The target is an Rrf2 family transcriptional regulator from Actinomycetota: MRLTQKSKYAVRALMELALDECGSPLGVTELARRQRIPERFLEQIFGDLRRAKILHSHRGARGGFCFAVSPEEVTILDVVEVLDGEIRPARCSAGGQCYIADAPLCVTSKIWDEAREALEGVFGRYTIAQVAAAERASRADHAARAGSDTPETPETQSPFASSLR

The starting antibody Fv, numbered sequentially along each chain: VH: QVQLVQSGAEVKKPGASVKVSCKGSGYVFSELYIHWVRQAPGQRLEWIGEIDPEDGETKYNQKFKGRVTLTVDISASTAYMELSSLRSEDTAVYYCARITPTHRFGLTIWGQGTLVTVSS VL: DVVMTQSPLSLPVTPGEPASISCRSSQSLVDSSGKNQLNWYLQKPGQSPQLLIYGASLRLSGVPDRFSGSGSGTDFTLKISRVEAEDVGVYYCMQALQLPLTFGQGTKVEIK

A model of the two together, with the target as the first chain:
């Protein structure tokens, strides 16, 4: 199963919005520029996230978006489900109709349900706040190394290794 | 920091009314439902009702319908629960709770609780 | 109303030992999307309830991984792999399928 480009762009844009420490609404044009996302596509994404109560829009001449709740309350799973719907490894998963009408011929549905639960578990473990914190740390590390003549960067752990413990 | 802060404890006589406040901060108050739940001493949690702060629309547990009124003041980021015709069995801790985004019944943020004691 | 039944109602444990709490609903908690609408809460002494698990098995961010939820339909289980002193309190299951929201009786976990 592949995440759609919609979910991938959404996570990047939400991460960038969470990095804005002043908490001011940010416009779609600036977020799209920073993350190299097609602006009209990001408008659709943020429209969906506003309807899902993840984002709040501000009216007026300087319209924009802010989080309706703390980024600590928004998981990757929330974003994926809003934008791509239920995770379905197969048609029989999550109560979907099996192509064979009778349940005995759909014995593999347990495997697909286990896969769905595993994916939901992973995506539900990470918040937008965690993604933003990892990105902030990565940018700080890169800035520190940009003034160095060190030829090679050592291999580092996953940016989320501490959050898995 | 996301918080729900409730008004202080109250002592009431049977037949009176009580109004408990619940002030939200750290999020956009108008976007997320507020639920009210109570817990009598030694008893399980009991759902009272919910309110959508955006339009004031409410749903009540039928057990309390006719005696409970939920309201909001958006400008004050505050929800209110008023319970009328109080009885001794209404003695309980009353909680407000806010949902998560995307999960209407995922109550993640709770107020500290307000003890209402009904005694003659 | 959906009736929620927990067992046991009292669960004394030794620190470091596992704990298992059962919750049964009077009807299936599977919604139209195939998700199990069952939440687990912990109420520590003198505190407000806190959500631990939603959707029967999904841990809220910040909840230790020693907590796990499982089950489907009408039968659900919360497990604590190694109970710590901070885990004492009353655990409630709650059905999140329909209004009114309804809770189990609670399971009091305490250190013996």
């Amino acid at each position: 199963m592949r995440l759609t480009q919609k979910s991938k762009y959404a996570v990047r844009a939400l991460m960038e919005l969470a990095l804005d420490e002043c908490g001011s609404p940010l416009g779609v044009t600036e977020l799209a520029r920073r993350q190299r996302i097609p602006e009209r596509f990001l408008e659709q994404i943020f429209g969906d996230l506003r309807r899902a109560k993840i984002l709040h829009s501000h009216r007026g001449a300087r319209g924009g978006f802010c989080f309706a709740v703390s980024p600590e309350e928004v998981t990757i799973l929330d974003v994926v489900e809003v934008l791509d719907g239920e995770i379905r490894p197969a048609r029989c998963s999550a109560g979907g109709q099996c192509y064979i009408a009778d349940a005995p011929l759909c014995v593999t549905s347990k495997i697909w349900d286990e896969a769905r639960e595993a994916l939901e578990g992973v995506f539900g473990r990470y918040t937008i706040a965690q993604v933003a914190a990892a990105e902030r740390a990565s940018r700080a590390d890169h800035a520190a190394r940009a003034g160095s003549d060190t030829p090679e960067t050592p291999e580092t752990q996953s940016p989320f290794a501490s959050s898995l413990r | 920091q996301v918080q729900l802060v409730q008004s202080g404890a109250e002592v009431k006589k049977p037949g009176a009314s009580v109004k408990v406040s619940c002030k939200g901060s750290g999020y956009v108050f108008s976007e997320l439902y507020i639920h009210w739940v109570r817990q009598a001493p030694g008893q399980r949690l009991e759902w009272i009702g919910e309110i959508d702060p955006e339009d004031g629309e409410t749903k009540y547990n039928q057990k309390f319908k006719g005696r409970v009124t939920l309201t909001v003041d958006i400008s004050a980021s505050t929800a209110y629960m008023e319970l009328s015709s109080l009885r001794s069995e209404d003695t309980a801790v009353y909680y407000c709770a806010r949902i998560t985004p995307t999960h209407r019944f995922g109550l993640t943020i709770w107020g500290q609780g307000t003890l209402v004691t009904v005694s003659s | 109303d959906v009736v929620m039944t927990q067992s046991p109602l009292s669960l004394p444990v030794t620190p470091g030992e596992p704990a298992s709490i059962s919750c049964r609903s009077s009807q299936s908690l599977v919604d139209s999307s195939g998700k199990n609408q069952l939440n687990w809460y912990l109420q520590k002494p003198g505190q407000s309830p806190q959500l631990l698990i939603y959707g029967a098995s999904l841990r809220l961010s910040g909840v230790p991984d020693r907590f796990s939820g499982s089950g489907s339909g009408t039968d659900f289980t919360l497990k604590i792999s190694r109970v710590e002193a901070e885990d004492v309190g009353v655990y409630y299951c709650m059905q999140a399928l329909q209004l009114p929201l309804t809770f189990g009786q609670g399971t009091k976990v305490e250190i013996k």

All structures and binding outcomes here are computed, not measured.

## Mutant 1

Q: Is VH Arg98Ser expected to enhance or reduce affinity?

A: It is expected to reduce it sharply. In the starting design, our first template, VH Arg98 forms a salt bridge with target Glu73. Serine is short and uncharged, so losing that bridge plausibly explains why the mutant has no reliable bound structure.

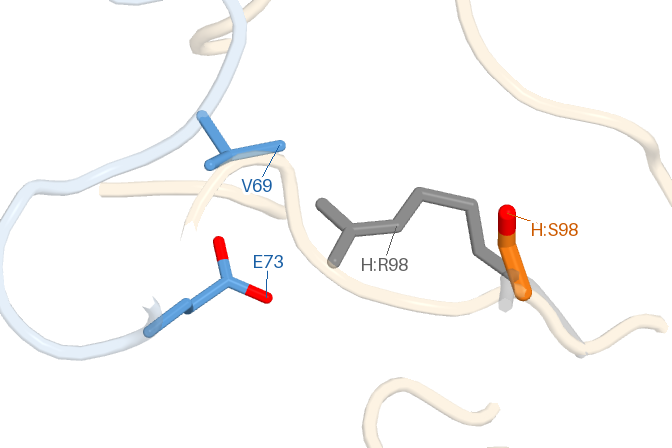
VH Arg98Ser overlaid on the template's pose near target Val69 and Glu73, with the old side chain gray, the new orange and target residues blue. Dashes in these pictures mark polar contacts in a single prediction; a bond that most other predictions lack is treated as absent in the text.

## Mutant 2

Q: Compared with the template, does VH Leu32Tyr improve predicted binding?

A: No, predicted binding declines steeply. VH Leu32 rests against target Val69, and the mutant cannot be placed with confidence. This hydrophobic contact may lack room for a larger ring with a polar tip.

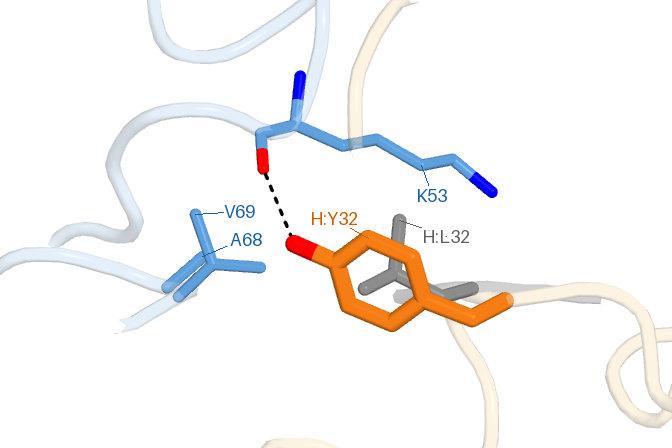
VH Leu32Tyr beside target Lys53, Ala68 and Val69.

## Mutant 3

Q: What's the verdict on VH Arg98Phe, VH Ile109Lys and VL Leu58Asn together?

A: Unfavourable, with far weaker predicted binding. In the template, VH Arg98 pairs with target Glu73, VH Ile109 grazes it, and VL Leu58 lies against target Glu120. No dependable pose emerges. Losing the salt bridge could suffice, but the three effects cannot be separated.

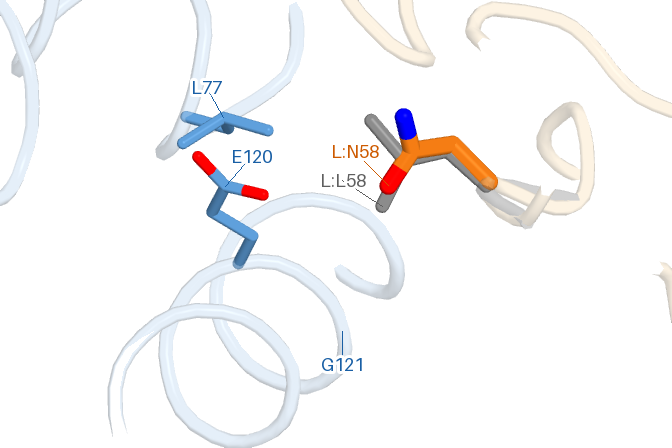
VL Leu58Asn overlaid on the template's pose near target Leu77, Glu120 and Gly121.

## Mutant 4

Q: Might VH His103Asn be expected to bind more poorly?

A: No; predicted binding is similar, and the template stays. VH His103 only brushes target Asp78 and Glu81, while asparagine makes no lasting contact. Histidine apparently draws little benefit from this acidic pair.

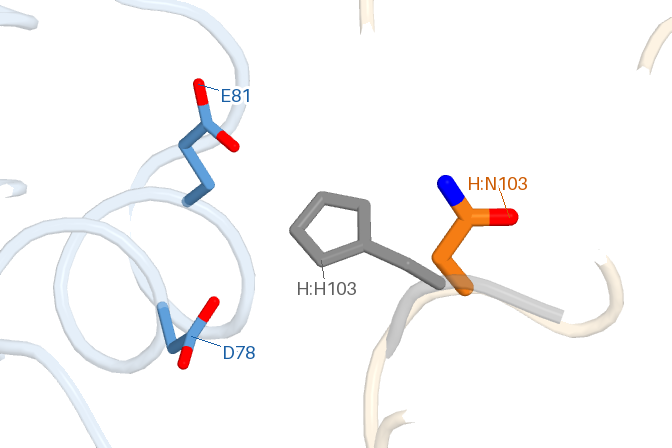
VH His103Asn beside target Asp78 and Glu81.

## Mutant 5

Q: How do VH Ser30Ala, Thr100Val and Thr108Leu together look for binding?

A: Poor; modelled binding deteriorates greatly. VH Ser30 and Thr100 have no stable target contacts, and VH Thr108 just reaches target Glu73. Each substitution removes a hydroxyl, but these sparse contacts do not explain why the pose becomes uncertain.

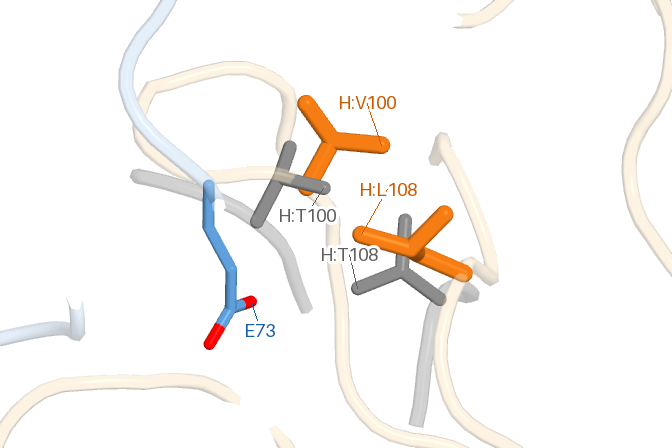
VH Thr108Leu and Thr100Val with target Glu73.

## Mutant 6

Q: Is VH Thr108Arg expected to enhance or reduce affinity?

A: It is expected to enhance it, and this mutant becomes the template. Threonine only skims target Glu73, whereas arginine packs against it. Greater reach and positive charge probably suit this acidic helix, although Arg108 forms no modelled salt bridge. Elsewhere, VL Lys35 gains one with target Glu120, which may also help.

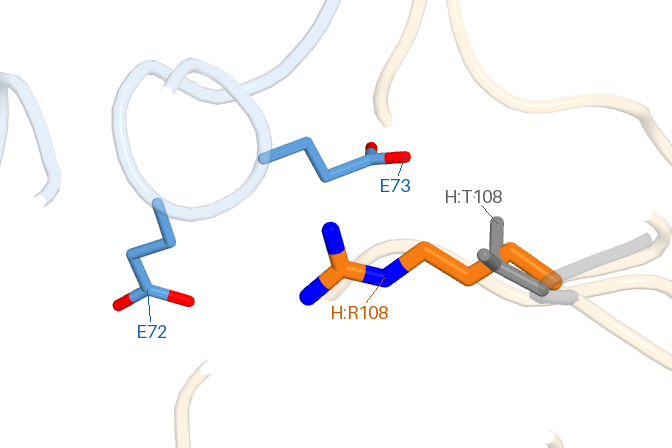
VH Thr108Arg beside target Glu72 and Glu73.

## Mutant 7

Q: Does combining VH Tyr27Trp, VH Arg98Gly and VL Gly34Lys improve on the template's predicted binding?

A: No, predicted binding falls sharply. The template's VH Tyr27 leans on target Val69, VH Arg98 bridges to target Glu73, and VL Gly34 lightly touches target Ala94. The mutant has no trustworthy placement. Arginine's loss is again a suspect, though either enlarged side chain could contribute.

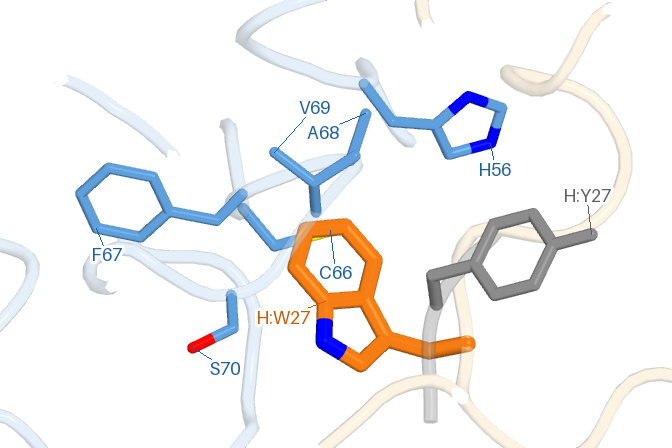
VH Tyr27Trp overlaid on the template's pose near target His56, Ala68 and Val69.

## Mutant 8

Q: What's the verdict on VH Leu32Phe, Arg98Gln and Pro101Met together?

A: Unfavourable, with much weaker binding predicted. VH Leu32 and Pro101 both sit against target Val69, where bulkier replacements may crowd, and neutral glutamine cannot keep the salt bridge to target Glu73. Without a credible pose, these remain possible causes only.

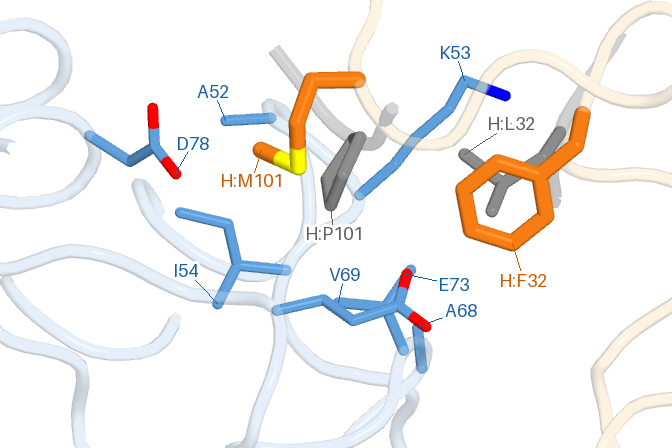
VH Pro101Met and Leu32Phe near target Lys53, Ile54, Val69 and Glu73.

## Mutant 9

Q: Might VH Glu31Tyr be expected to bind more poorly?

A: No; it is predicted to bind better and becomes the template. Like glutamate, tyrosine packs against target Lys53, His56 and Ala68 and hydrogen-bonds to His56, but it gives up the salt bridge to Lys53. Its broad ring may cover this patch well enough to outweigh that loss. Meanwhile, VH Pro101 gains contact with target Glu73, and VH Thr102 loses its packing against target Ile54.

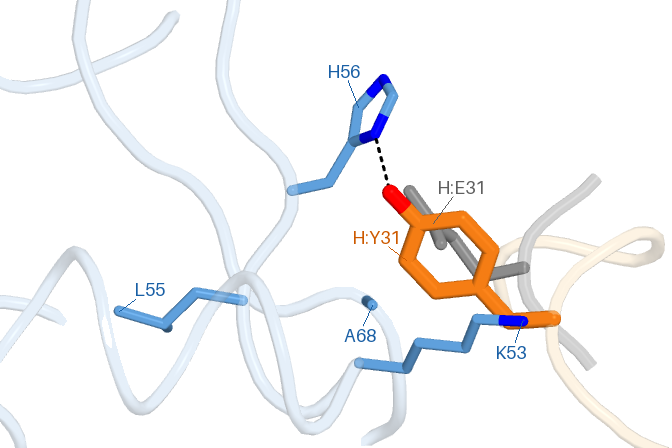
VH Glu31Tyr beside target Lys53, Leu55, His56 and Ala68.

## Mutant 10

Q: How does VH Tyr33Ala look for binding?

A: Unremarkable, with predicted binding about unchanged, so the template keeps tyrosine. Neither side chain consistently touches the target. Packing of VH Leu32 against target Val69 and of VH Pro101 against target Glu73 disappears, apparently at little cost.

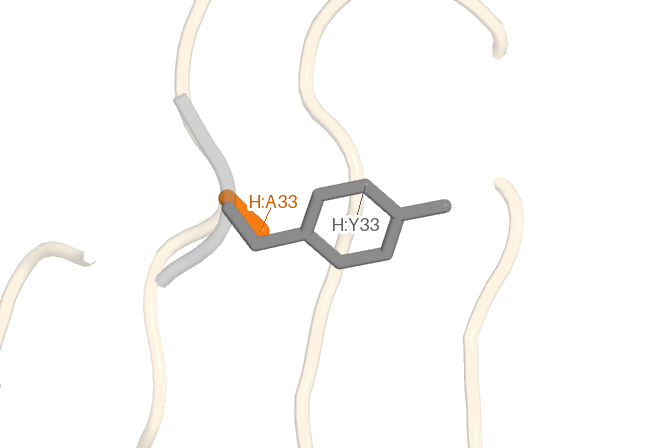
VH Tyr33Ala, with no target residue close enough to draw.

## Mutant 11

Q: Are VH Ser30Ala, Ile99Ser and His103Arg together expected to enhance or reduce affinity?

A: They are expected to enhance it, and all three enter the template. VH His103 scarcely reaches target Asp78, whereas arginine forms salt bridges with both Asp78 and Glu81. VH positions 30 and 99 have no persistent target contact before or after. VH Pro101 also trades target Glu73 for Lys53 and Ile54. A long cation spanning two acids one helical turn apart is the likeliest explanation, but no mutant isolates it.

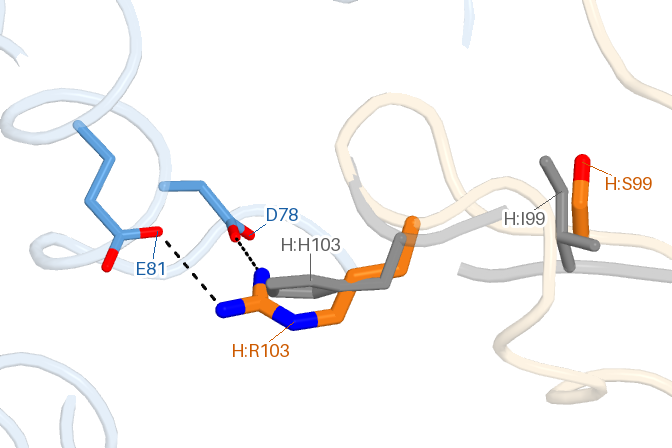
VH His103Arg and Ile99Ser with target Asp78 and Glu81.

## Mutant 12

Q: Compared with the template, does VH Pro101Gln improve predicted binding?

A: No, predicted binding drops heavily. Proline nestles against target Lys53, Ile54 and Val69, while the glutamine mutant finds no convincing pose. The compact, nonpolar ring probably fits this surface and may also hold CDR-H3 in shape.

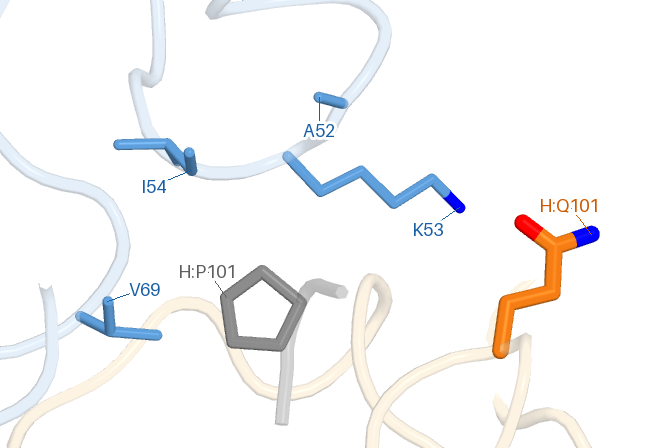
VH Pro101Gln overlaid on the template's pose near target Ala52, Lys53, Ile54 and Val69.

## Mutant 13

Q: What's the verdict on VL Asp31Ser?

A: Neutral. Predicted binding is about the same, and the substitution is not kept. Neither residue holds a target contact, so removing this negative charge seems to matter little.

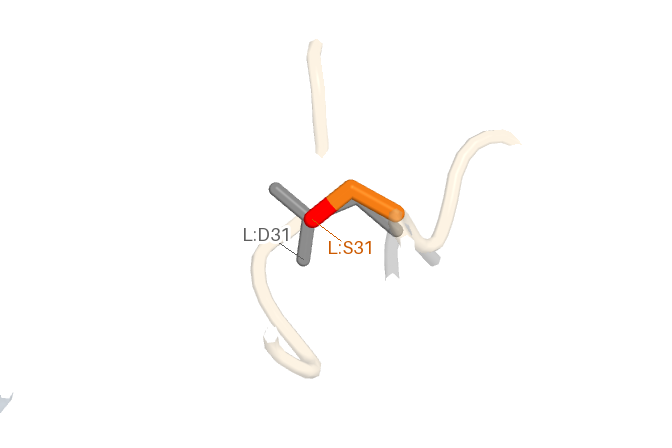
VL Asp31Ser, with no target residue near enough to show.

## Mutant 14

Q: Might VL Asn36Ser be expected to bind more poorly?

A: No; similar binding is expected, and the template stands. Although neighbouring VL Lys35 forms salt bridges with the target, neither asparagine nor serine engages it steadily.

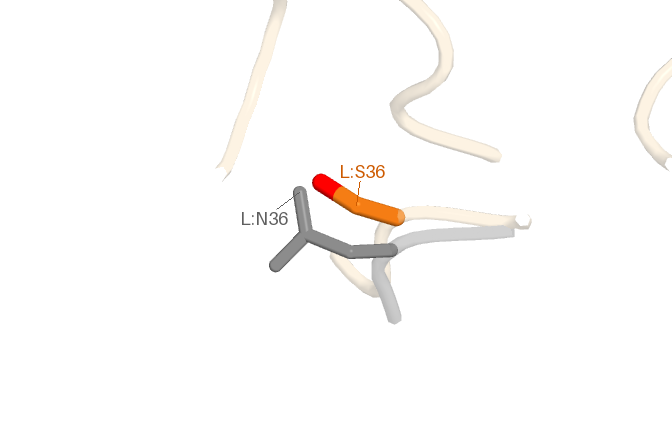
VL Asn36Ser, with no target residue within drawing range.

## Mutant 15

Q: How do VH Tyr31Asp, Leu32Phe and Pro101Gln together look for binding?

A: Poor; computed binding deteriorates severely. The substitutions replace tyrosine against target Lys53, His56 and Ala68, leucine against target Val69, and proline against target Lys53, Ile54 and Val69. The resulting pose is unreliable. VH Pro101Gln is already damaging alone, so the other two cannot be judged.

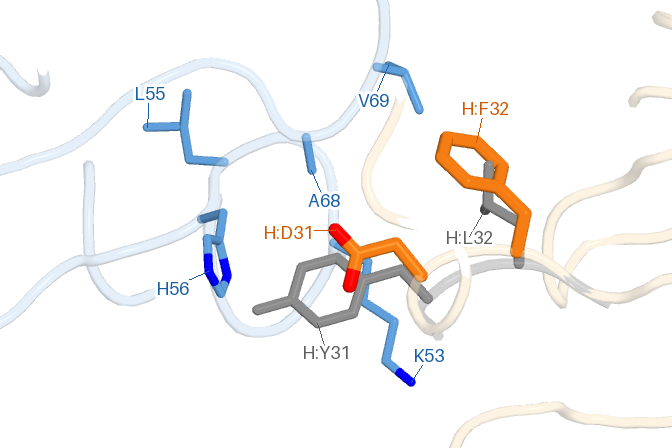
VH Tyr31Asp and Leu32Phe overlaid on the template's pose near target Lys53, His56, Ala68 and Val69.

## What the target wants

The best design is mutant 11: VH: QVQLVQSGAEVKKPGASVKVSCKGSGYVFAYLYIHWVRQAPGQRLEWIGEIDPEDGETKYNQKFKGRVTLTVDISASTAYMELSSLRSEDTAVYYCARSTPTRRFGLRIWGQGTLVTVSS VL: DVVMTQSPLSLPVTPGEPASISCRSSQSLVDSSGKNQLNWYLQKPGQSPQLLIYGASLRLSGVPDRFSGSGSGTDFTLKISRVEAEDVGVYYCMQALQLPLTFGQGTKVEIK

It carries VH Ser30Ala, Glu31Tyr, Ile99Ser, His103Arg and Thr108Arg. It is predicted to bind far better than the starting design, with moderate confidence in the modelled interface.

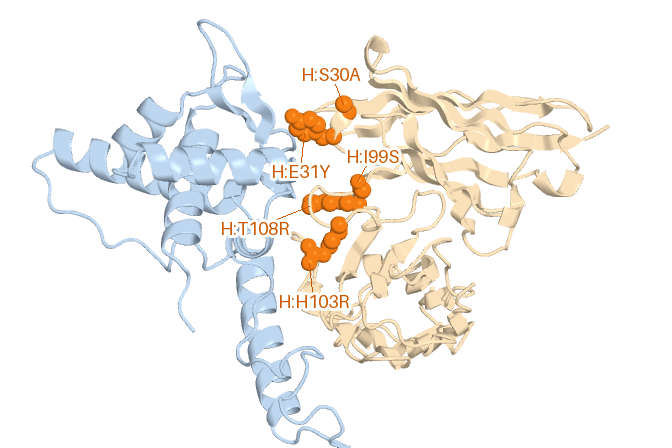
The final complex, with the target pale blue, the binder pale orange and side chains that differ from the start as orange spheres.

The predictions favour long, positive side chains facing the target's acidic helices: VH Arg98 and Arg108 at target Glu73, VH Arg103 at target Asp78 and Glu81, and VL Lys35 at target Glu81 and Glu120.

Around target Lys53, Ile54, His56, Ala68 and Val69, they favour close fit: a hydrogen-bonding aromatic at VH 31, leucine at VH 32 and proline at VH 101. The backbone hydrogen bond from VH Val28 to target Ala68 and the salt bridge from VH Glu54 to target Lys53 persist, though neither is tested.

The predictions argue against removing VH Arg98, putting an aromatic ring at VH 32 or replacing VH Pro101, since every mutant doing so fares far worse. The single substitutions at VH 33, VL 31 and VL 36, which lack stable target contacts, offer no predicted gain.